# Nanobody edits against an Hpt domain protein

The target was an Hpt domain protein from Kineococcus radiotolerans.

Target sequence: MRALTADLWEQLRPLVRARLEQLDEWVATGQQLDGRAEAVRTAHNLSGSLGSYGRHEGSLAARALEHALLADESPGLVVDLVAALHRAVDA

Starting nanobody, numbered sequentially along the chain: QVQLVESGGGLVQAGDSLRLSCAASGRTSSILISGWFRQAPGKERERVASILGGSDFRDYADSVKGRFTISRDNAKRTLYLQMNTLKPEDTAVYYCAAVLSDHGFYWGQGTQVTVSS

The two are predicted to dock like this:
């Protein structure tokens, strides 16, 4: 992990958290079909941005979440992956 | 607690193949996603390949597509990376990683792969 990358991550963490809260809100609706495409875009963007800032734990979980949403994997897996994202971001 | 232990690294020639293994020991929490990362000296750690728990979805970095294959043996609790047509630029420490159902992220200690020309 590079020191400069870690400094940038701390500045961006609140913005990433806001995106995760949007995912939380969608999950709380019961993962309604309305909003699923937006959830996919959010997961995609998180995967790229977390990877760019060296947050590999989060990037891996976000990539898995993107796939889970596109492949219509179980709602329980989606919940678990969102929880893993929160843990990775709060670390 | 879960421990991930990599093995199978070594020194090989360009064009050779190598198979990495990652054994999971400890608690039996389900694996949500697992994968391989690598880090060459002076470079950032990068994702090489990942596999979603309970499905056939496998994802690869562009630099290794067609040459590397990730796989899983659930009975042995082991993740594999088959590395074919190795190139000097594949030289790195390779790390196994997993996200488990407790939502924790776990890393192995790494195994060195060195590819000489």
């Amino acid at each position: 992990m590079r020191a400069l990358t870690a400094d940038l991550w701390e500045q961006l963490r609140p913005l990433v958290r806001a995106r995760l809260e949007q995912l939380d809100e969608w999950v709380a609706t019961g993962q309604q079909l309305d909003g699923r495409a937006e959830a996919v875009r959010t997961a995609h963007n998180l995967s790229g941005s977390l990877g760019s800032y060296g947050r590999h734990e989060g990037s891996l979980a976000a990539r898995a979440l993107e796939h889970a949403l596109l492949a219509d994997e179980s709602p329980g897996l989606v919940v678990d992956l969102v929880a893993a994202l929160h843990r990775a971001v709060d670390a | 607690q879960v421990q991930l232990v990599e093995s199978g690294g070594g020194l090989v020639q360009a064009g050779d193949s190598l198979r990495l293994s990652c054994a999971a020991s400890g608690r039996t929490s389900s694996i949500l996603i697992s994968g391989w990362f690598r880090q060459a000296p002076g470079k950032e750690r990068e994702r090489v390949a990942s596999i979603l728990g309970g499905s056939d979805f496998r994802d690869y970095a562009d630099s290794v597509k067609g040459r590397f294959t990730i796989s899983r043996d659930n009975a042995k609790r082991t993740l594999y990376l088959q590395m074919n047509t190795l190139k000097p630029e594949d030289t790195a420490v390779y790390y196994c990683a997993a996200v488990l159902s407790d939502h924790g992220f776990y890393w192995g200690q790494g195994t060195q792969v060195t590819v000489s020309s």

All structures and outcomes here came from computation, and none was measured in an experiment.

## D56S

The binder's D56, in CDR2, had no lasting contact with the target. D56S left the binder's predicted hold tighter than at the start, and this variant became the running best.

S56 also stayed clear of the target, although the binder's I33 gained contact with target L81. Removing a negative charge may have helped indirectly, but no contact at position 56 explained the gain.

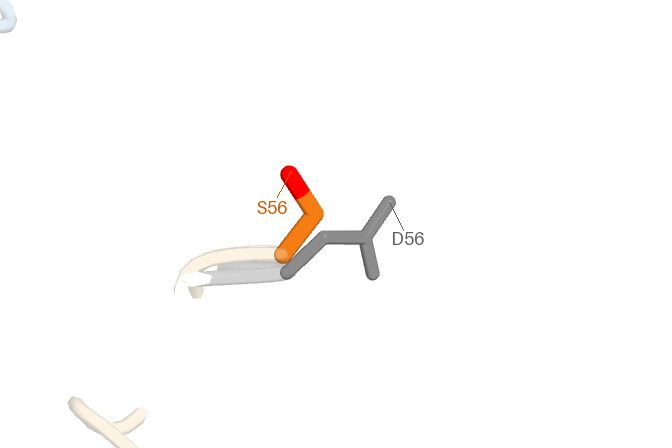
D56S, with the old side chain gray and the new one orange; target residues, blue in close-ups, are too distant to be drawn here. Each close-up shows one of several predicted models, with close polar atoms joined by dashes; the discussion ignores those that don't recur across predictions.

## F105Y

The binder's F105, in CDR3, lay against target E57. On this prediction, F105Y would make binding no different, so the running best stood.

Y105 kept E57, reached target A84 and A88, and hydrogen-bonded to the backbone of A84. Burying a hydroxyl costs it its water partners, which may have offset the new bond.

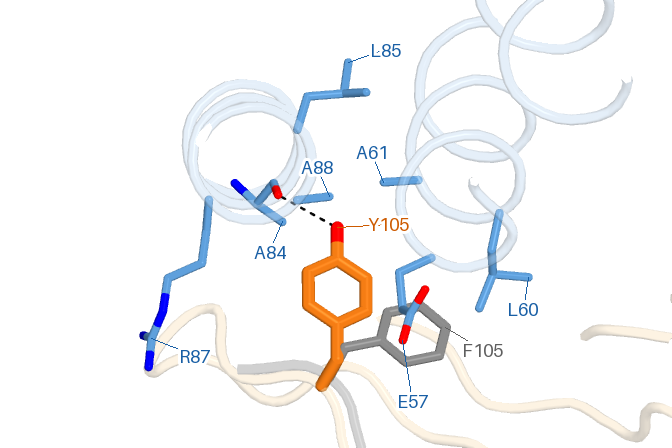
F105Y, with nearby target residues including E57, A84 and A88.

## S55G/D102E

The binder's S55, in CDR2, hydrogen-bonded to target E73, and its D102, in CDR3, made a backbone hydrogen bond to target R87. S55G/D102E was flagged as probably indistinguishable from the running best and was not kept.

G55 lost E73, E102 only grazed R87, and the binder's H103 let go of target D80 and A83. Meanwhile, binder R47, V99 and L100 engaged target L60, E57 and R87, respectively. Gains and losses may have cancelled, though neither edit's share could be separated.

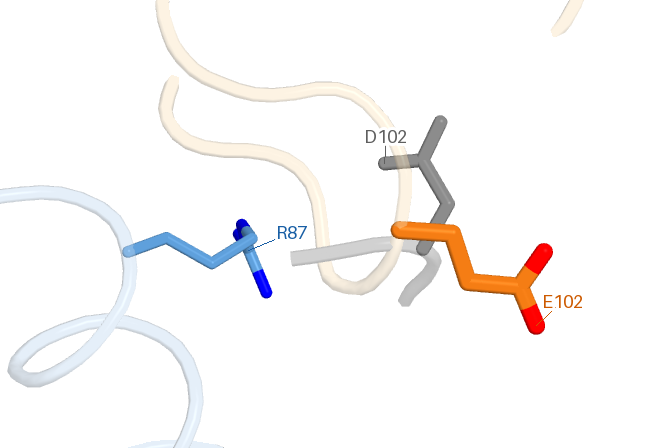
D102E beside target R87.

## F57M

The binder's F57, in CDR2, rested against target H67. The interface after F57M was plausibly less stable in the model, and the edit was dropped.

M57 still touched H67, and binder L52 and D59 gained contacts with target A64 and H67, but binder I33 lost target L81. A flat, rigid ring probably suited the histidine better than a flexible chain did.

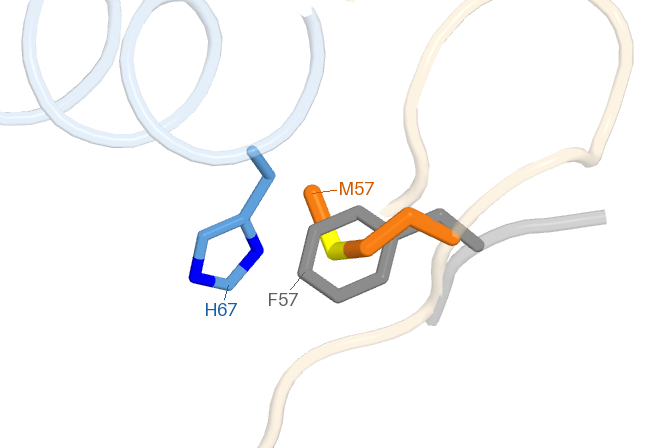
F57M beside target H67.

## S55T

The binder's S55 hydrogen-bonded to E73, in a target loop. With S55T, the predicted affinity rose sharply, making D56S/S55T the running best.

T55 nestled against E73 without that hydrogen bond. Binder L52 gained target A64, binder V99 reached target E57, and the backbone bond to target R87 passed from binder D102 to L100. The binder's H103 released target D80. Threonine's extra methyl and branching may have improved the local fit and steadied CDR2, although the changes spread well beyond that loop.

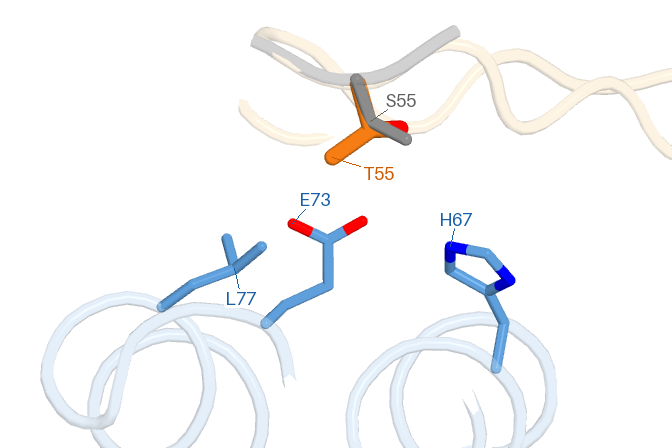
S55T among target H67, E73 and L77.

## L32P

The binder's L32, in CDR1, sat against target D80 and L81. L32P left the modelled hold far looser than that of the running best, and it was discarded.

P32 made no lasting contact, and binder V99 lost target E57. Leucine's reach probably mattered for covering the nonpolar L81. Proline is shorter and may also have distorted the loop's backbone.

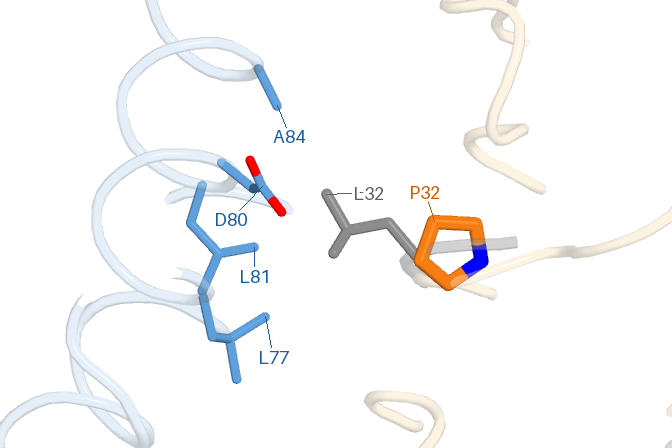
L32P with target L77, D80, L81 and A84.

## D59W

The binder's D59, in CDR2, touched target R63 and formed a salt bridge with it. On this prediction, D59W would make binding much weaker, so D59 stayed.

W59 still lay against R63 but could not pair with its charge. The binder's R47 gained hydrogen bonds to target S47 and S59, while binder L52, V99 and L100 lost contacts with target A64, E57 and R87. The arginine seemed to need an acidic partner more than a large surface.

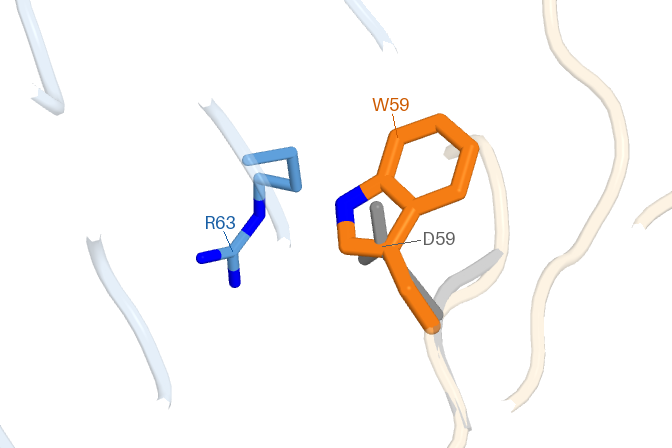
D59W beside target R63.

## L52S

The binder's L52, in CDR2, touched the target's helical residues A64, L77 and L81. L52S was flagged as probably far looser than the running best and was set aside.

S52 had no stable contact, and the binder shifted on the target. Binder I33 lost target A61 and L81, and binder T55 lost target E73, although CDR3 regained some earlier bonds. A small polar side chain presumably left this hydrophobic patch unfilled.

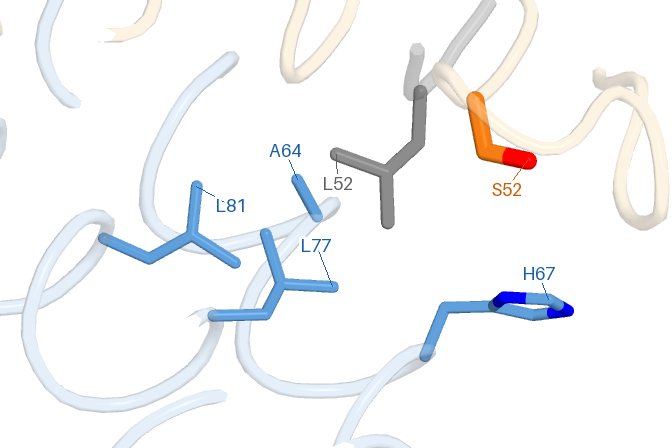
L52S with target A64, H67, L77 and L81.

## L100Y

The binder's L100, in CDR3, made a backbone hydrogen bond to target R87. The modelled interface after L100Y was plausibly as stable as before, and the running best was unchanged.

Y100 only brushed R87, and binder V99 lost target E57. Neither the leucine side chain nor those contacts appeared to be essential.

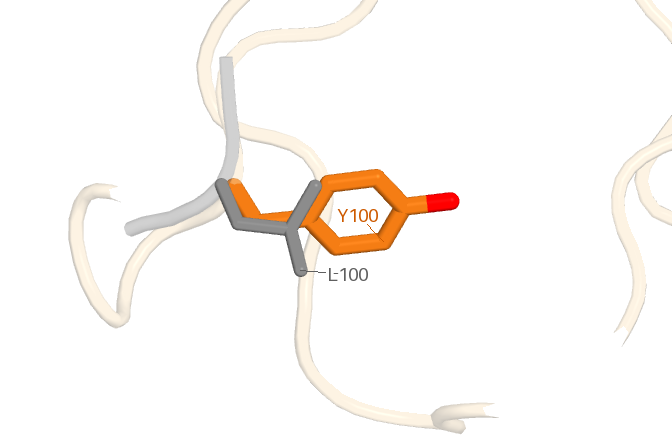
L100Y, with no target residue near enough to be drawn.

## L32A/D59F

The binder's L32 touched target D80 and L81, and its D59 paired with target R63. With L32A/D59F, the predicted affinity fell steeply, and the pair was rejected.

The variant could not be placed reliably on the target, so its contacts were unknown. Shortening the leucine and removing the acid both echoed earlier losses, but the damage could not be apportioned.

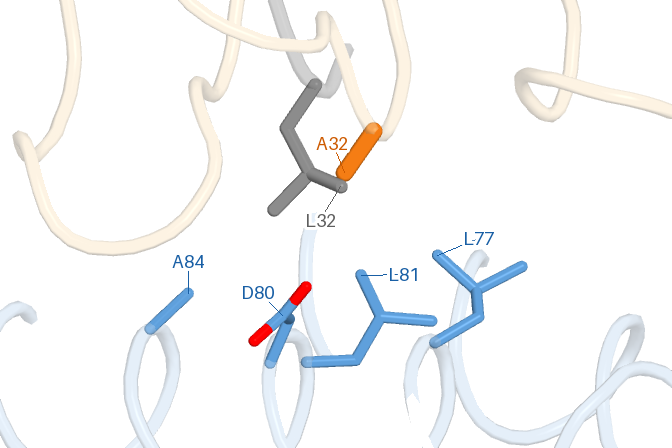
L32A with target L77, D80, L81 and A84.

## S50T/L52I

In CDR2, the binder's S50 skimmed target L60, while its L52 touched target A64, L77 and L81. S50T/L52I left the computed hold looser than that of the running best and was not carried forward.

T50 met L60 more fully, and I52 kept A64 and L77 but exchanged L81 for target H67. Binder L32 also lost L81, and binder I33 lost target A61, despite new hydrogen bonds elsewhere. Poorer coverage of L81 was a possible cause, though either edit could have been responsible.

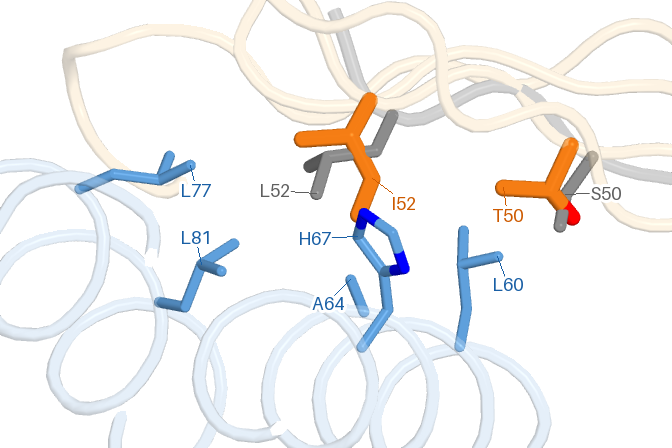
S50T/L52I among target L60, A64, H67, L77 and L81.

## T55N/F57Q

The binder's T55 rested on target E73, and its F57 on target H67. On this prediction, T55N/F57Q would make binding far weaker, so both original residues were retained.

N55 lost E73, while Q57 touched H67 and target A71. Binder I33 and L52 both came away from target L81, and L52 gained target A68. Two polar amides may have seated CDR2 less well than the threonine and ring did, but their effects were not separated.

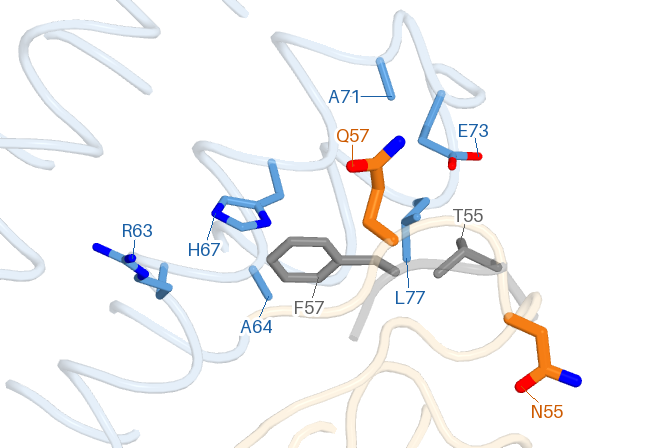
T55N/F57Q with surrounding target residues including H67, A71 and E73.

## S101R/H103S

The binder's S101 and H103, both in CDR3, made only glancing contact with target R87. S101R/H103S was flagged as probably tighter than the running best and joined D56S/S55T as the new running best.

R101 lay along target D80, formed a salt bridge with it and made a backbone hydrogen bond to R87. S103 remained peripheral, and binder V99 gained target L60. A long, positive side chain reaching the aspartate offered a likely explanation, but removing the histidine may also have contributed.

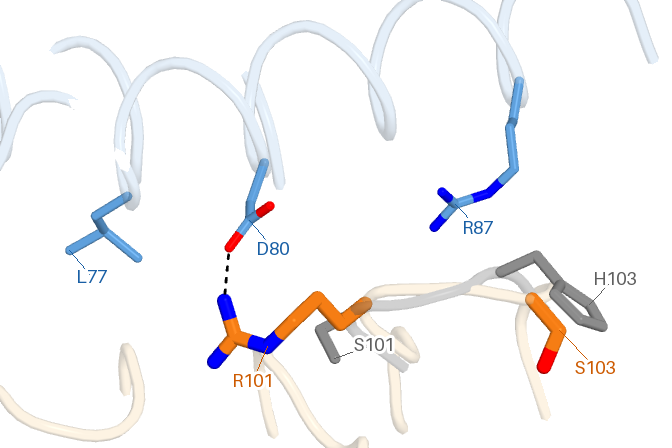
S101R/H103S with target L77, D80 and R87.

## I33R/D59A

The binder's I33, in CDR1, touched target L60, A61, A64 and L81, and its D59 paired with target R63. The computed interface after I33R/D59A was plausibly far less stable, and the variant was abandoned.

No trustworthy binding arrangement emerged. The edits put a charge where a hydrophobic residue had met a nonpolar patch and removed the partner of R63. Either change, or both, could have been the cause.

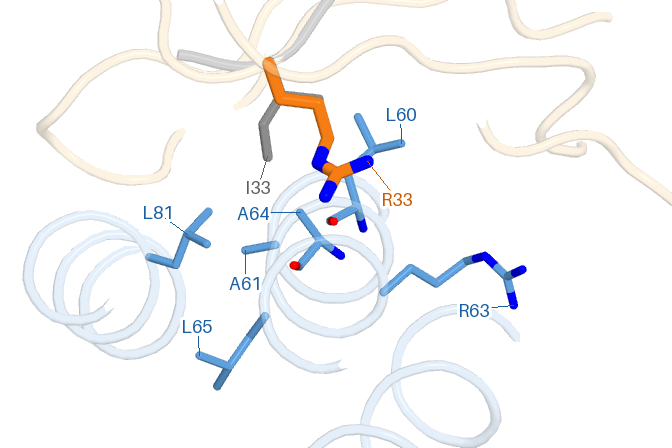
I33R, laid onto the earlier design's pose, with target residues including L60, A61, A64 and L81.

## G104A

The binder's G104, in CDR3, lay at the fringe of target E57 and R87. With G104A, the predicted affinity fell, and glycine was kept.

A104 stayed at that fringe, and binder S103 gained a backbone bond to R87, so the contacts did not explain the loss. The loop may have needed a backbone shape that glycine adopts more easily.

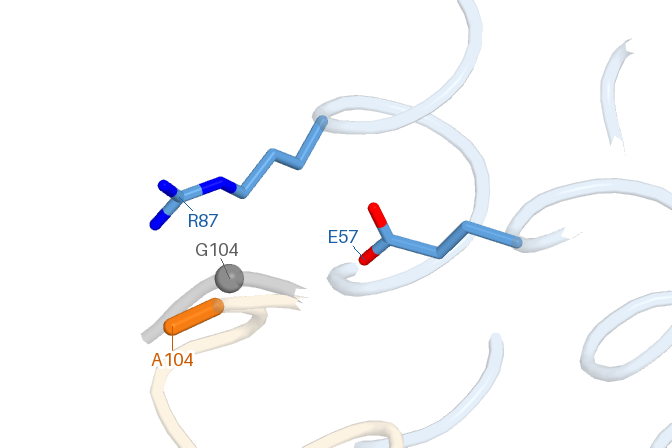
G104A with target E57 and R87.

## S103G

The binder's S103 only grazed target R87. S103G left the predicted hold about as it was, and the running best stood.

G103 was just as marginal, suggesting that the serine side chain contributed little.

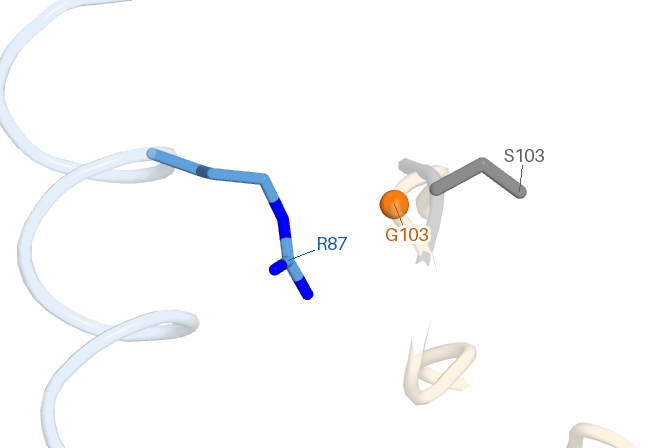
S103G beside target R87.

## What this target wants from a binder

The best design overall carried S55T/D56S/S101R/H103S. It was predicted to bind far better than the starting nanobody, with a confidently modelled interface.

Final sequence: QVQLVESGGGLVQAGDSLRLSCAASGRTSSILISGWFRQAPGKERERVASILGGTSFRDYADSVKGRFTISRDNAKRTLYLQMNTLKPEDTAVYYCAAVLRDSGFYWGQGTQVTVSS

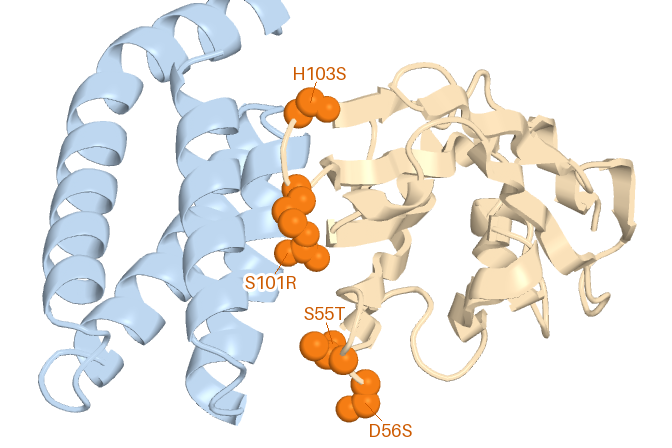
The final complex, with the target pale blue, the binder pale orange and the side chains changed from the start shown as orange spheres.

The predictions favored hydrophobic coverage of the target's helical face around L60, A61, A64, L77 and L81, supplied by binder L32, I33 and L52. The leucines had support from single edits, whereas I33 was changed only in a pair. Binder F37, V99, F105 and W107 extended the interface over target H56, E57 and L60.

Around that patch, the predictions favored an aromatic ring at binder position 57 against target H67, threonine at 55 against target E73, and an acid at 59 facing target R63. Arginine at binder 101 complemented target D80, although it was tested only together with H103S. Serine was preferred to aspartate at binder 56, and glycine to alanine at 104, without clear explanations from the contacts. Tyrosine at 100 or 105 and glycine at 103 made little difference.

The changes to avoid, on these predictions, were shortening the binder's central leucines, putting polar or charged groups against the hydrophobic patch, replacing the ring at 57 with a flexible chain, and leaving target R63 without its acidic partner.